The target was a bacterial dTDP-4-dehydrorhamnose 3,5-epimerase: MDLIETEFPGLLVIEPIVYRDKRGFFLESFNKKAFADKGLPTDFVQDNHAYSSGIGVVRGLHLQLPPHAQAKLVWVTRGAVSDVVVDLRKGSPTYKRSFRIELSAENFRRLFIPKGFAHGYETLTEENEFMYKVDAGYAPGSEAGIRWDDPELAISWKTGNPVLSDKDRELPLLAQFDSPFDF

The starting binder was this nanobody, numbered sequentially like the target: QVQLQESGGGSVQAGGSLKLSCAASGRTFSEYLVGWFRQAPGQDREFVATISIGGYTLYADSVKGRFTISRDNAKNTGYLQMNSLKPEDTAVYYCAASGGLRTLGARLWDYWGQGTQVTVSS

Predicted complex (target, then binder):
């Protein structure tokens, strides 16, 4: 697997080795030894799968707060998304900046997201299957987020009229968020 | 299911202080977000403050610096310390709990107390 560093410290794009033949393809979605050999976390405890129907579905921006903070490995197995993260680590050179990348079944990209990032995505295709691994289990009482349309972040979503959950529409703005994360 | 009961409301002069308590029963409070909302006559319930299970807080701008939310998970109790009270703080104050994402919308919170009246006179 190839690791691509971003301007965001610890935020990595991962391109797996894809083996193709007449039947299709094979890749390792996760290999513990390969991650360990690259100095990446290997202690993922939960895998999640989300299906979304329709273009312009927005999920996020979410994170879990300490003591249940999560690192994430994310990818798409059907369709495509615009994946968005926000660095909420105080003292980071990229603090309060957003990063965006397309993840698709066609490009096989993974994003490794350290603890201290808020995460969301926008669906770009009619059918989407979004996969991710986390290193801390679901802790709803630690779950928090930043509103998708935060004016300081000014994220350039492709849709002008997203489909969001009621809870995602009512998330606080970045200006209200006192981050517990330090770089 | 969690059941919530507020106490500590009352009347106070402007500049005064009150401390509200929220006692939980039924299930452990330690697995829930705790929030405080308030409702003045003829108004919708508005967000005041919330505290996560890890103790991380969020405040409405109108109360930031004057109010302090806290929780004691061992006693299944949440608190709202209200200092430098103003007449516009007059409202029924509600304790709320949620098993999910920290959101500002009152209608999106799962469990509610009955409310306690706070009256601030000039």
């Amino acid at each position: 697997m190839d690791l691509i560093e971003t301007e965001f410290p610890g935020l990595l794009v991962i391109e797996p080795i894809v083996y193709r033949d007449k039947r299709g393809f094979f890749l390792e979605s996760f290999n513990k030894k390969a991650f360990a050999d690259k100095g990446l976390p290997t202690d993922f405890v939960q895998d999640n799968h989300a299906y979304s129907s329709g273009i312009g579905v927005v999920r996020g921006l979410h994170l879990q707060l300490p003591p249940h903070a999560q690192a994430k490995l994310v990818w798409v197995t059907r369709g495509a998304v615009s994946d968005v993260v926000v660095d909420l680590r105080k003292g980071s050179p990229t603090y309060k900046r957003s990063f965006r990348i397309e993840l698709s079944a066609e490009n096989f990209r993974r994003l490794f997201i350290p603890k201290g990032f808020a995460h969301g995505y926008e669906t770009l295709t009619e059918e989407n299957e979004f996969m991710y691994k986390v290193d801390a289990g679901y802790a709803p009482g630690s779950e928090a987020g930043i509103r998708w349309d935060d004016p300081e972040l000014a994220i350039s979503w492709k849709t002008g009229n997203p489909v969001l959950s009621d809870k995602d529409r009512e998330l606080p703005l970045l200006a209200q968020f006192d981050s517990p994360f330090d770089f | 299911q969690v059941q919530l009961q507020e106490s500590g409301g009352g009347s106070v002069q402007a500049g005064g202080s009150l401390k509200l308590s929220c006692a939980a029963s039924g299930r452990t409070f330690s697995e829930y977000l705790v929030g405080w909302f308030r409702q003045a006559p003829g108004q919708d319930r508005e967000f005041v403050a919330t505290i996560s299970i890890g103790g991380y807080t969020l405040y409405a701008d109108s109360v930031k610096g004057r109010f302090t939310i806290s929780r004691d998970n061992a006693k299944n109790t949440g608190y709202l310390q209200m200092n430098s009270l103003k007449p516009e703080d007059t409202a029924v104050y509600y304790c709320a709990a949620s098993g999910g994402l920290r959101t500002l919308g009152a209608r999106l919170w799962d469990y509610w107390g009955q409310g306690t009246q706070v009256t601030v006179s000039s």

All structures, and all verdicts on whether binding rose, fell or held steady, came from computation rather than measurement.

## Mutant 1

The binder received Ser52 to His and Tyr56 to Leu in CDR2, and Leu101 to Val in CDR3. Ser52 had grazed the target's Leu65 and Gly141, Tyr56 had rested on its Leu65, Pro66 and Pro180, and Leu101 had nestled among its His62, Glu143, Ala144, Lys167 and Leu171. The combination was predicted to be severely damaging. No reliable complex emerged, perhaps because the shorter valine underfilled leucine's niche.

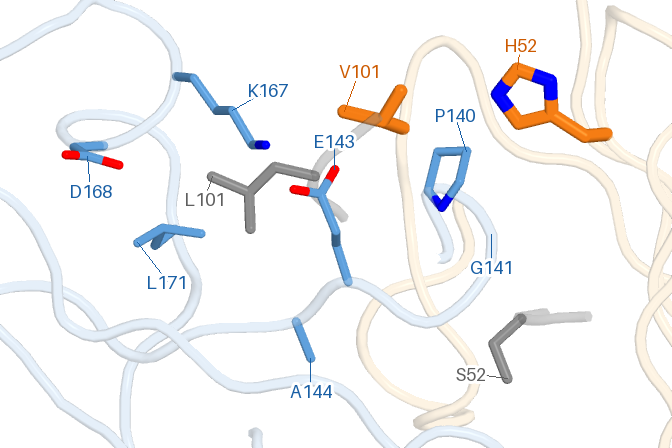
Leu101 to Val and Ser52 to His near target Gly141, Glu143 and Lys167, with old side chains gray, new ones orange and target residues blue. Dashes in these pictures mark polar contacts in a single prediction; some don't hold up in repeat predictions, and the text doesn't count them.

## Mutant 2

Gly54 to Phe in CDR2 accompanied Arg102 to Glu and Gly105 to Glu in CDR3. Gly54 had skimmed target Pro66 and Pro67, and Gly105 target Glu170; Arg102 had touched target Ala144 and hydrogen-bonded to Glu143, backbone to backbone. This mutant scored far below the template, the best design so far. Its placement was uncertain, and the acidic target surface may have repelled the added glutamates.

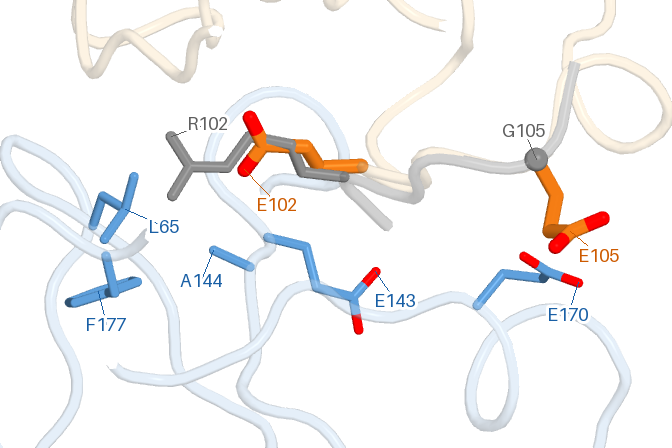
Arg102 to Glu and Gly105 to Glu, overlaid near target Glu143 and Glu170.

## Mutant 3

Ser52 to His returned with Ile53 to Gln and Leu101 to Lys. In CDR2, Ile53 had lain against target Gly141, their backbones hydrogen-bonded. By the score, the result was greatly inferior. No dependable pose was found; burying a positive charge beside target Lys167 could have been costly.

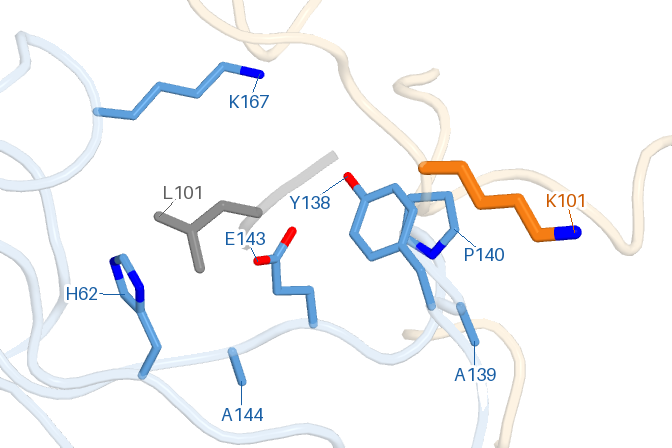
Leu101 to Lys, overlaid near target His62, Glu143 and Lys167.

## Mutant 4

The sole substitution was Leu33 to Lys, at a CDR1 residue that had leaned on target Gly141. It was predicted to be strongly deleterious. The binder could not be placed with confidence, suggesting that covering this glycine suited a hydrophobic side chain better than a charged one.

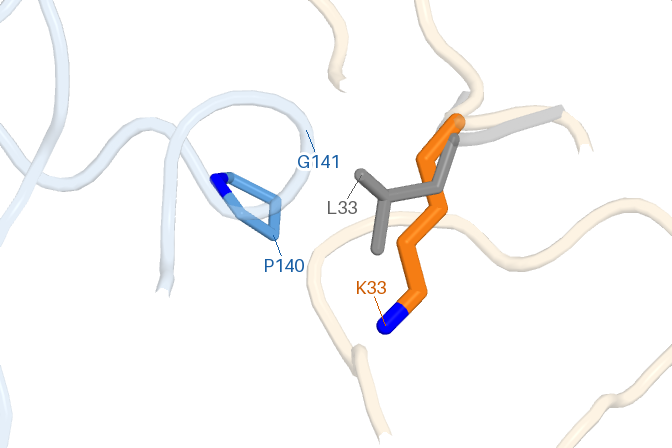
Leu33 to Lys, overlaid near target Pro140 and Gly141.

## Mutant 5

Glu31 to Asp in CDR1 joined Gly99 to Phe and Arg102 to Trp in CDR3. Glu31 had only brushed target Gly141, and Gly99 target Tyr138 and Pro140, while Arg102 had met target Glu143 and Ala144. The set was predicted to be advantageous and became the template.

Asp31 remained peripheral. Phe99 covered target Pro140 and made a backbone hydrogen bond to target Lys167. Trp102 kept the backbone link to target Glu143, contacted the target's Leu65, Ala144, Pro172 and Phe177, and hydrogen-bonded to its Gly145 backbone. Tryptophan offers a broad nonpolar face and a hydrogen-bond donor, which plausibly suited this patch, although no substitution's share was isolated.

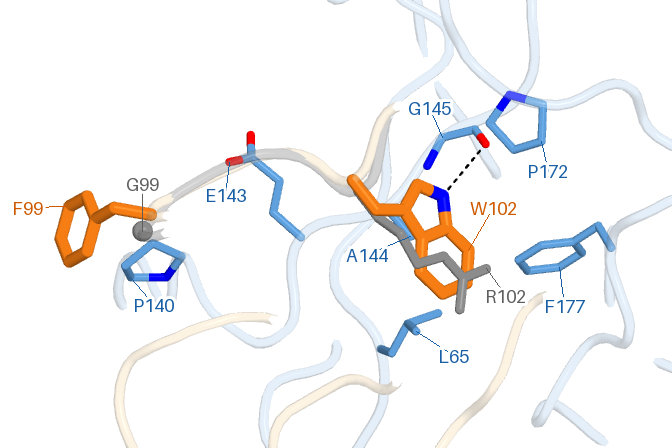
Arg102 to Trp and Gly99 to Phe, with target Leu65, Pro140, Gly145 and Phe177.

## Mutant 6

Asp31 to Ala and Phe99 to Trp were combined with Leu108 to Pro. In CDR3, Leu108 had rested against target Asp166, Lys167 and Glu170. The mutant fell far below the template in score and lacked a credible pose. Proline may have distorted the loop, or tryptophan may have been too bulky beside target Pro140.

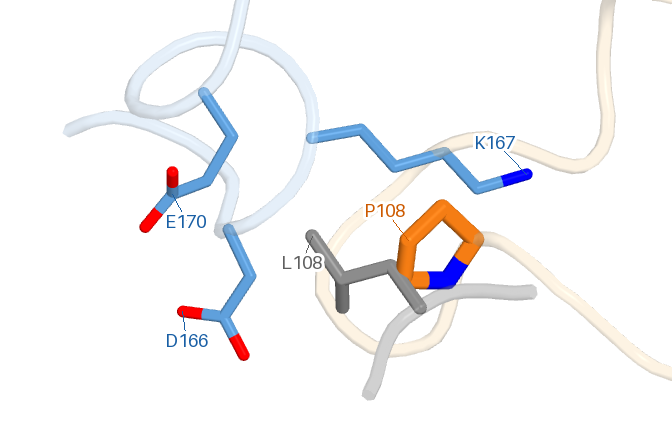
Leu108 to Pro, overlaid near target Asp166, Lys167 and Glu170.

## Mutant 7

Next came Ile53 to Tyr, Ser98 to Met and Leu108 to Ile. Ser98, in CDR3, had scarcely reached target Lys167, whereas Ile53 and Leu108 had sat against target Gly141 and Lys167, respectively. The prediction was of heavy damage. Without a trustworthy complex, contacts could not explain it.

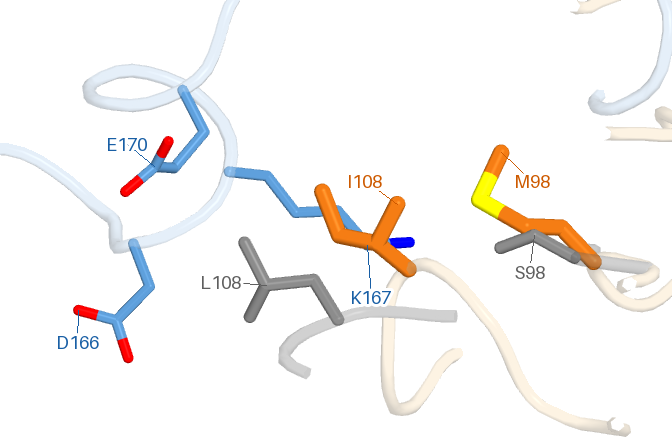
Leu108 to Ile and Ser98 to Met, overlaid near target Asp166, Lys167 and Glu170.

## Mutant 8

Leu33 to Pro, Ile53 to Thr and Phe99 to Arg replaced the side chains covering target Pro140 and Gly141. This trio was much inferior by the score. No convincing pose remained, possibly because that target loop lost much of its hydrophobic cover.

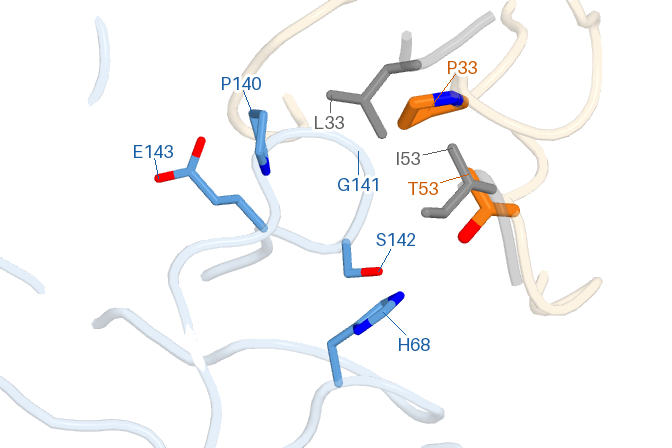
Ile53 to Thr and Leu33 to Pro, with target Pro140, Gly141 and Ser142.

## Mutant 9

Ser52 to Arg was paired with Leu101 to Ala. Ser52 had made little contact, while Leu101 had filled its niche and formed a backbone hydrogen bond to target Glu143. The pair was predicted to be highly deleterious, with no assured binding position. Alanine may have left a cavity, or arginine may have crowded the interface.

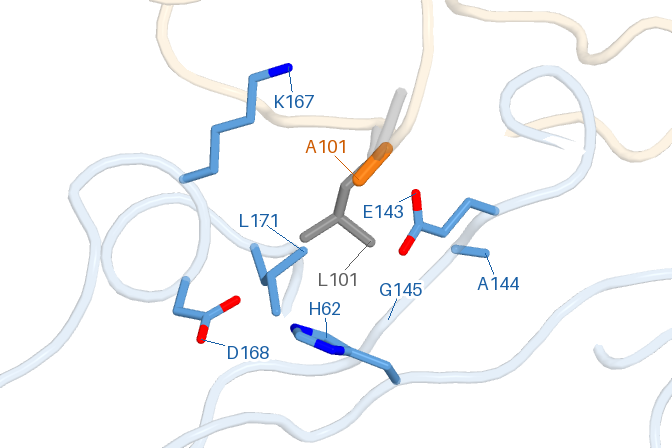
Leu101 to Ala, overlaid near target His62, Ala144 and Leu171.

## Mutant 10

Gly100 to His altered a CDR3 residue lying lightly against target Tyr138, Pro140, Glu143 and Lys167. On its own, it scored far below the template. The complex became uncertain, probably because histidine lacked room or the loop needed glycine's backbone freedom.

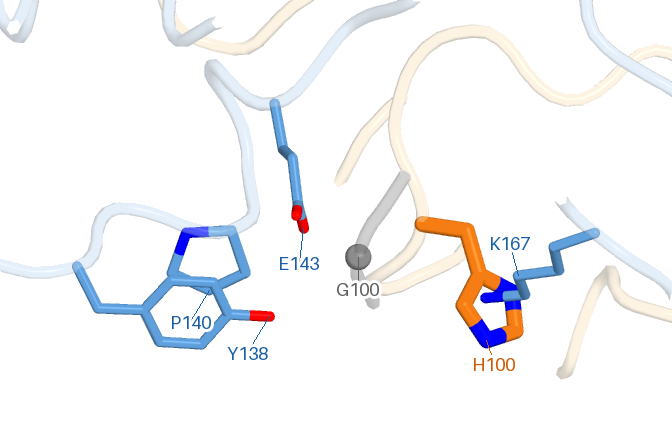
Gly100 to His, overlaid near target Tyr138, Pro140, Glu143 and Lys167.

## Mutant 11

Phe99 to Ser, Leu101 to Val and Leu108 to His changed three CDR3 residues that had all contacted target Lys167. Together they were predicted to be very damaging. No pose was well supported, and the loss of nonpolar surface was a plausible cause.

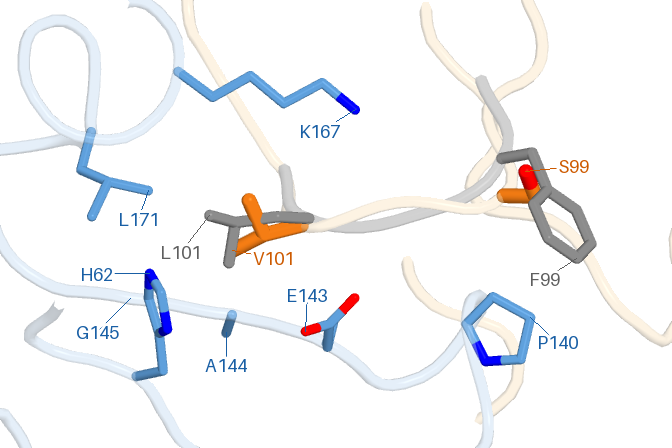
Leu101 to Val and Phe99 to Ser, with target His62, Pro140 and Lys167.

## Mutant 12

Ser98 to Leu was tested alone, where serine had just grazed target Lys167. It was predicted to be strongly beneficial and was carried into the template.

Leu98 itself still hardly met the target. Elsewhere, Asp31 gained contact with target Pro140 and a hydrogen bond between its backbone and that of target Gly141, and Phe99 reached target Tyr138. The effect therefore seemed indirect, perhaps through better-positioned loops. Methionine here had been tried only with other substitutions, so whether any hydrophobic residue would serve remained open.

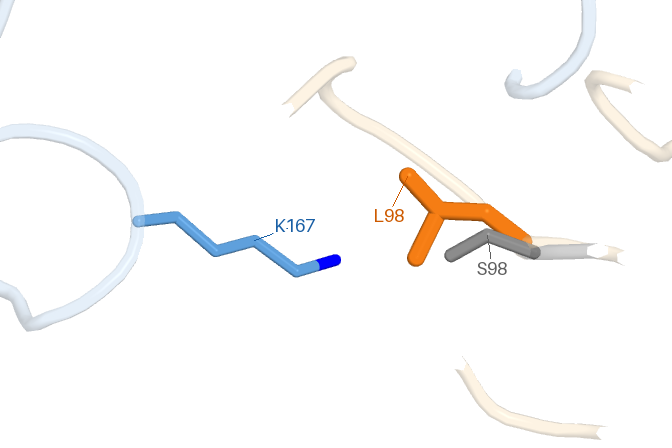
Ser98 to Leu, with target Lys167.

## Mutant 13

Gly54 to Phe reappeared, now with Trp102 to Ile. Gly54 had skimmed target Pro66 and Pro67, and Trp102 had spanned the patch around target Leu65 and Phe177. The mutant was far inferior by the score.

Ile102 retained only the backbone bond to target Glu143, and Asp31 and Leu33 lost their hold on the target's Pro140–Gly141 loop. Phe54 did reach target Pro67 and His68, and Tyr56 gained target Phe177 and a hydrogen bond to the Asp178 backbone. These additions apparently could not offset the losses.

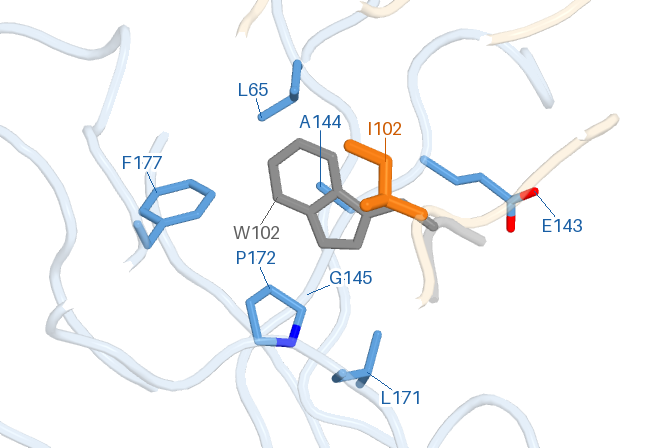
Trp102 to Ile, with target Leu65, Ala144, Pro172 and Phe177.

## Mutant 14

Tyr56 to Phe was made with Leu104 to Tyr. Tyr56 had lain on target Leu65, Pro66 and Pro180; Leu104, in CDR3, had touched target Pro172 and bonded backbone to backbone with Glu170. The score dropped far below the template's.

The binder shifted, neither new residue held a consistent contact, and Thr103 left target Lys167. Tyrosine may have been too large at position 104, though the two effects were not separated.

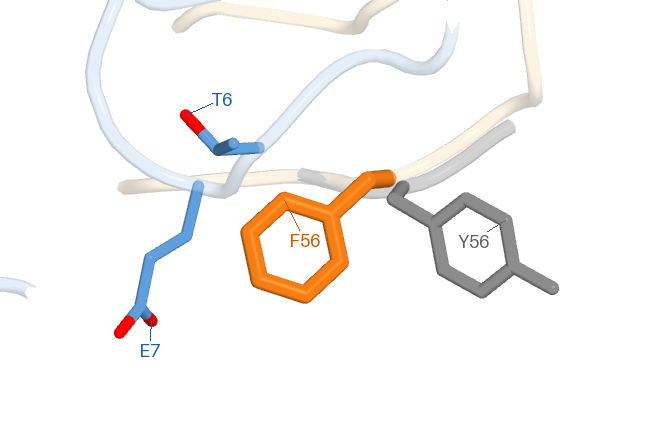
Tyr56 to Phe near target Thr6 and Glu7, with the template overlaid on the mutant's pose.

## Mutant 15

Leu58 to Pro, Phe99 to Trp and Leu104 to His were introduced together. Leu58, in CDR2, had contacted target Pro172 and Gln176, Phe99 target Tyr138, Pro140 and Lys167, and Leu104 target Glu170 and Pro172. The changes were predicted to be severely deleterious. No reliable pose resulted, perhaps because both leucines covering target Pro172 were gone.

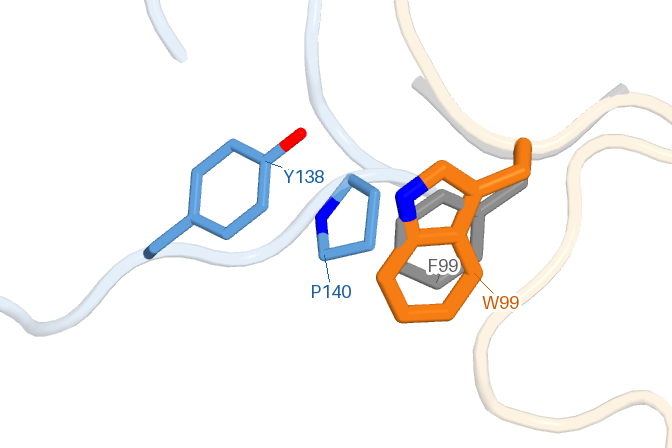
Phe99 to Trp, with target Tyr138 and Pro140.

## Mutant 16

Asp31 to Ser was coupled with Tyr56 to Ile. Asp31 had engaged target Pro140 and Gly141, and Tyr56 target Leu65, Pro66 and Pro180. This mutant scored above the template and replaced it.

Ser31 kept only the backbone bond to target Gly141, and Ile56 kept target Leu65 and Pro180. Phe99 lost target Tyr138, and Arg107 lost its salt bridge to target Asp166, pairing with Glu170 in this design. The contacts did not readily explain the gain, though removing a negative charge near an acidic target may have helped.

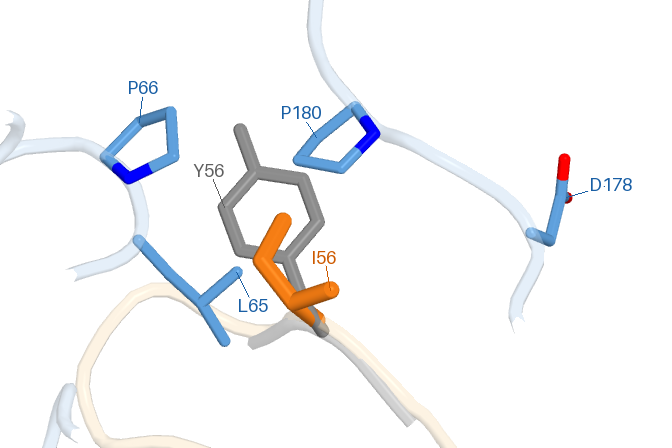
Tyr56 to Ile, with target Leu65, Pro66 and Pro180.

## The resulting design

Mutant 16 was best overall, scoring far above the starting binder with a confidently predicted interface. It carried Glu31 to Ser, Tyr56 to Ile, Ser98 to Leu, Gly99 to Phe and Arg102 to Trp: QVQLQESGGGSVQAGGSLKLSCAASGRTFSSYLVGWFRQAPGQDREFVATISIGGITLYADSVKGRFTISRDNAKNTGYLQMNSLKPEDTAVYYCAALFGLWTLGARLWDYWGQGTQVTVSS

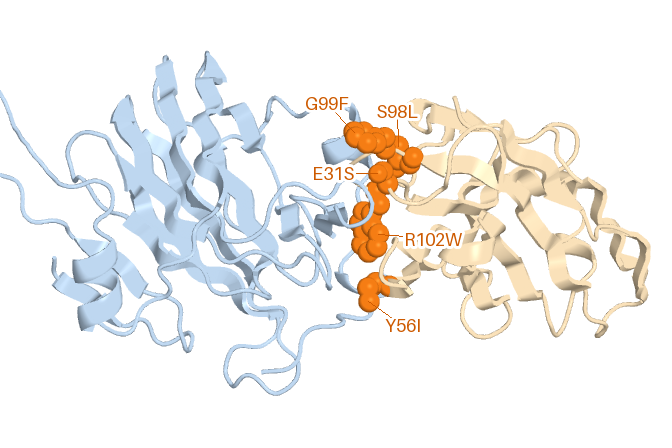
The final complex, with the target pale blue, the binder pale orange and substituted side chains as orange spheres.

The predictions favored hydrophobic side chains supported by backbone hydrogen bonds. CDR3 carried most of the interface: Phe99 on target Pro140, Leu101 between target His62 and Leu171, Trp102 across the patch around target Leu65 and Phe177, Leu104 on target Pro172, and Leu108 against target Asp166 and Lys167. This loop also hydrogen-bonded to the backbones of target Pro140, Glu143, Gly145 and Glu170, while Arg107 supplied a complementary charge.

Around it, the favored design covered target Gly141 with Leu33 and Ile53, bonded to that glycine through the backbones of Ser31 and Ile53, and placed aliphatic Ile56 and Leu58 on target Pro180 and Pro172. Leucine was strongly preferred over serine at binder position 98 despite minimal contact.

The clearest things to avoid, each tested alone, were lysine at binder position 33 and histidine in place of Gly100. Shrinking or charging Leu101, replacing Phe99, Trp102, Leu104 or Leu108, enlarging Ser52 and introducing prolines also accompanied large predicted losses, but only in combinations, so those warnings were less certain.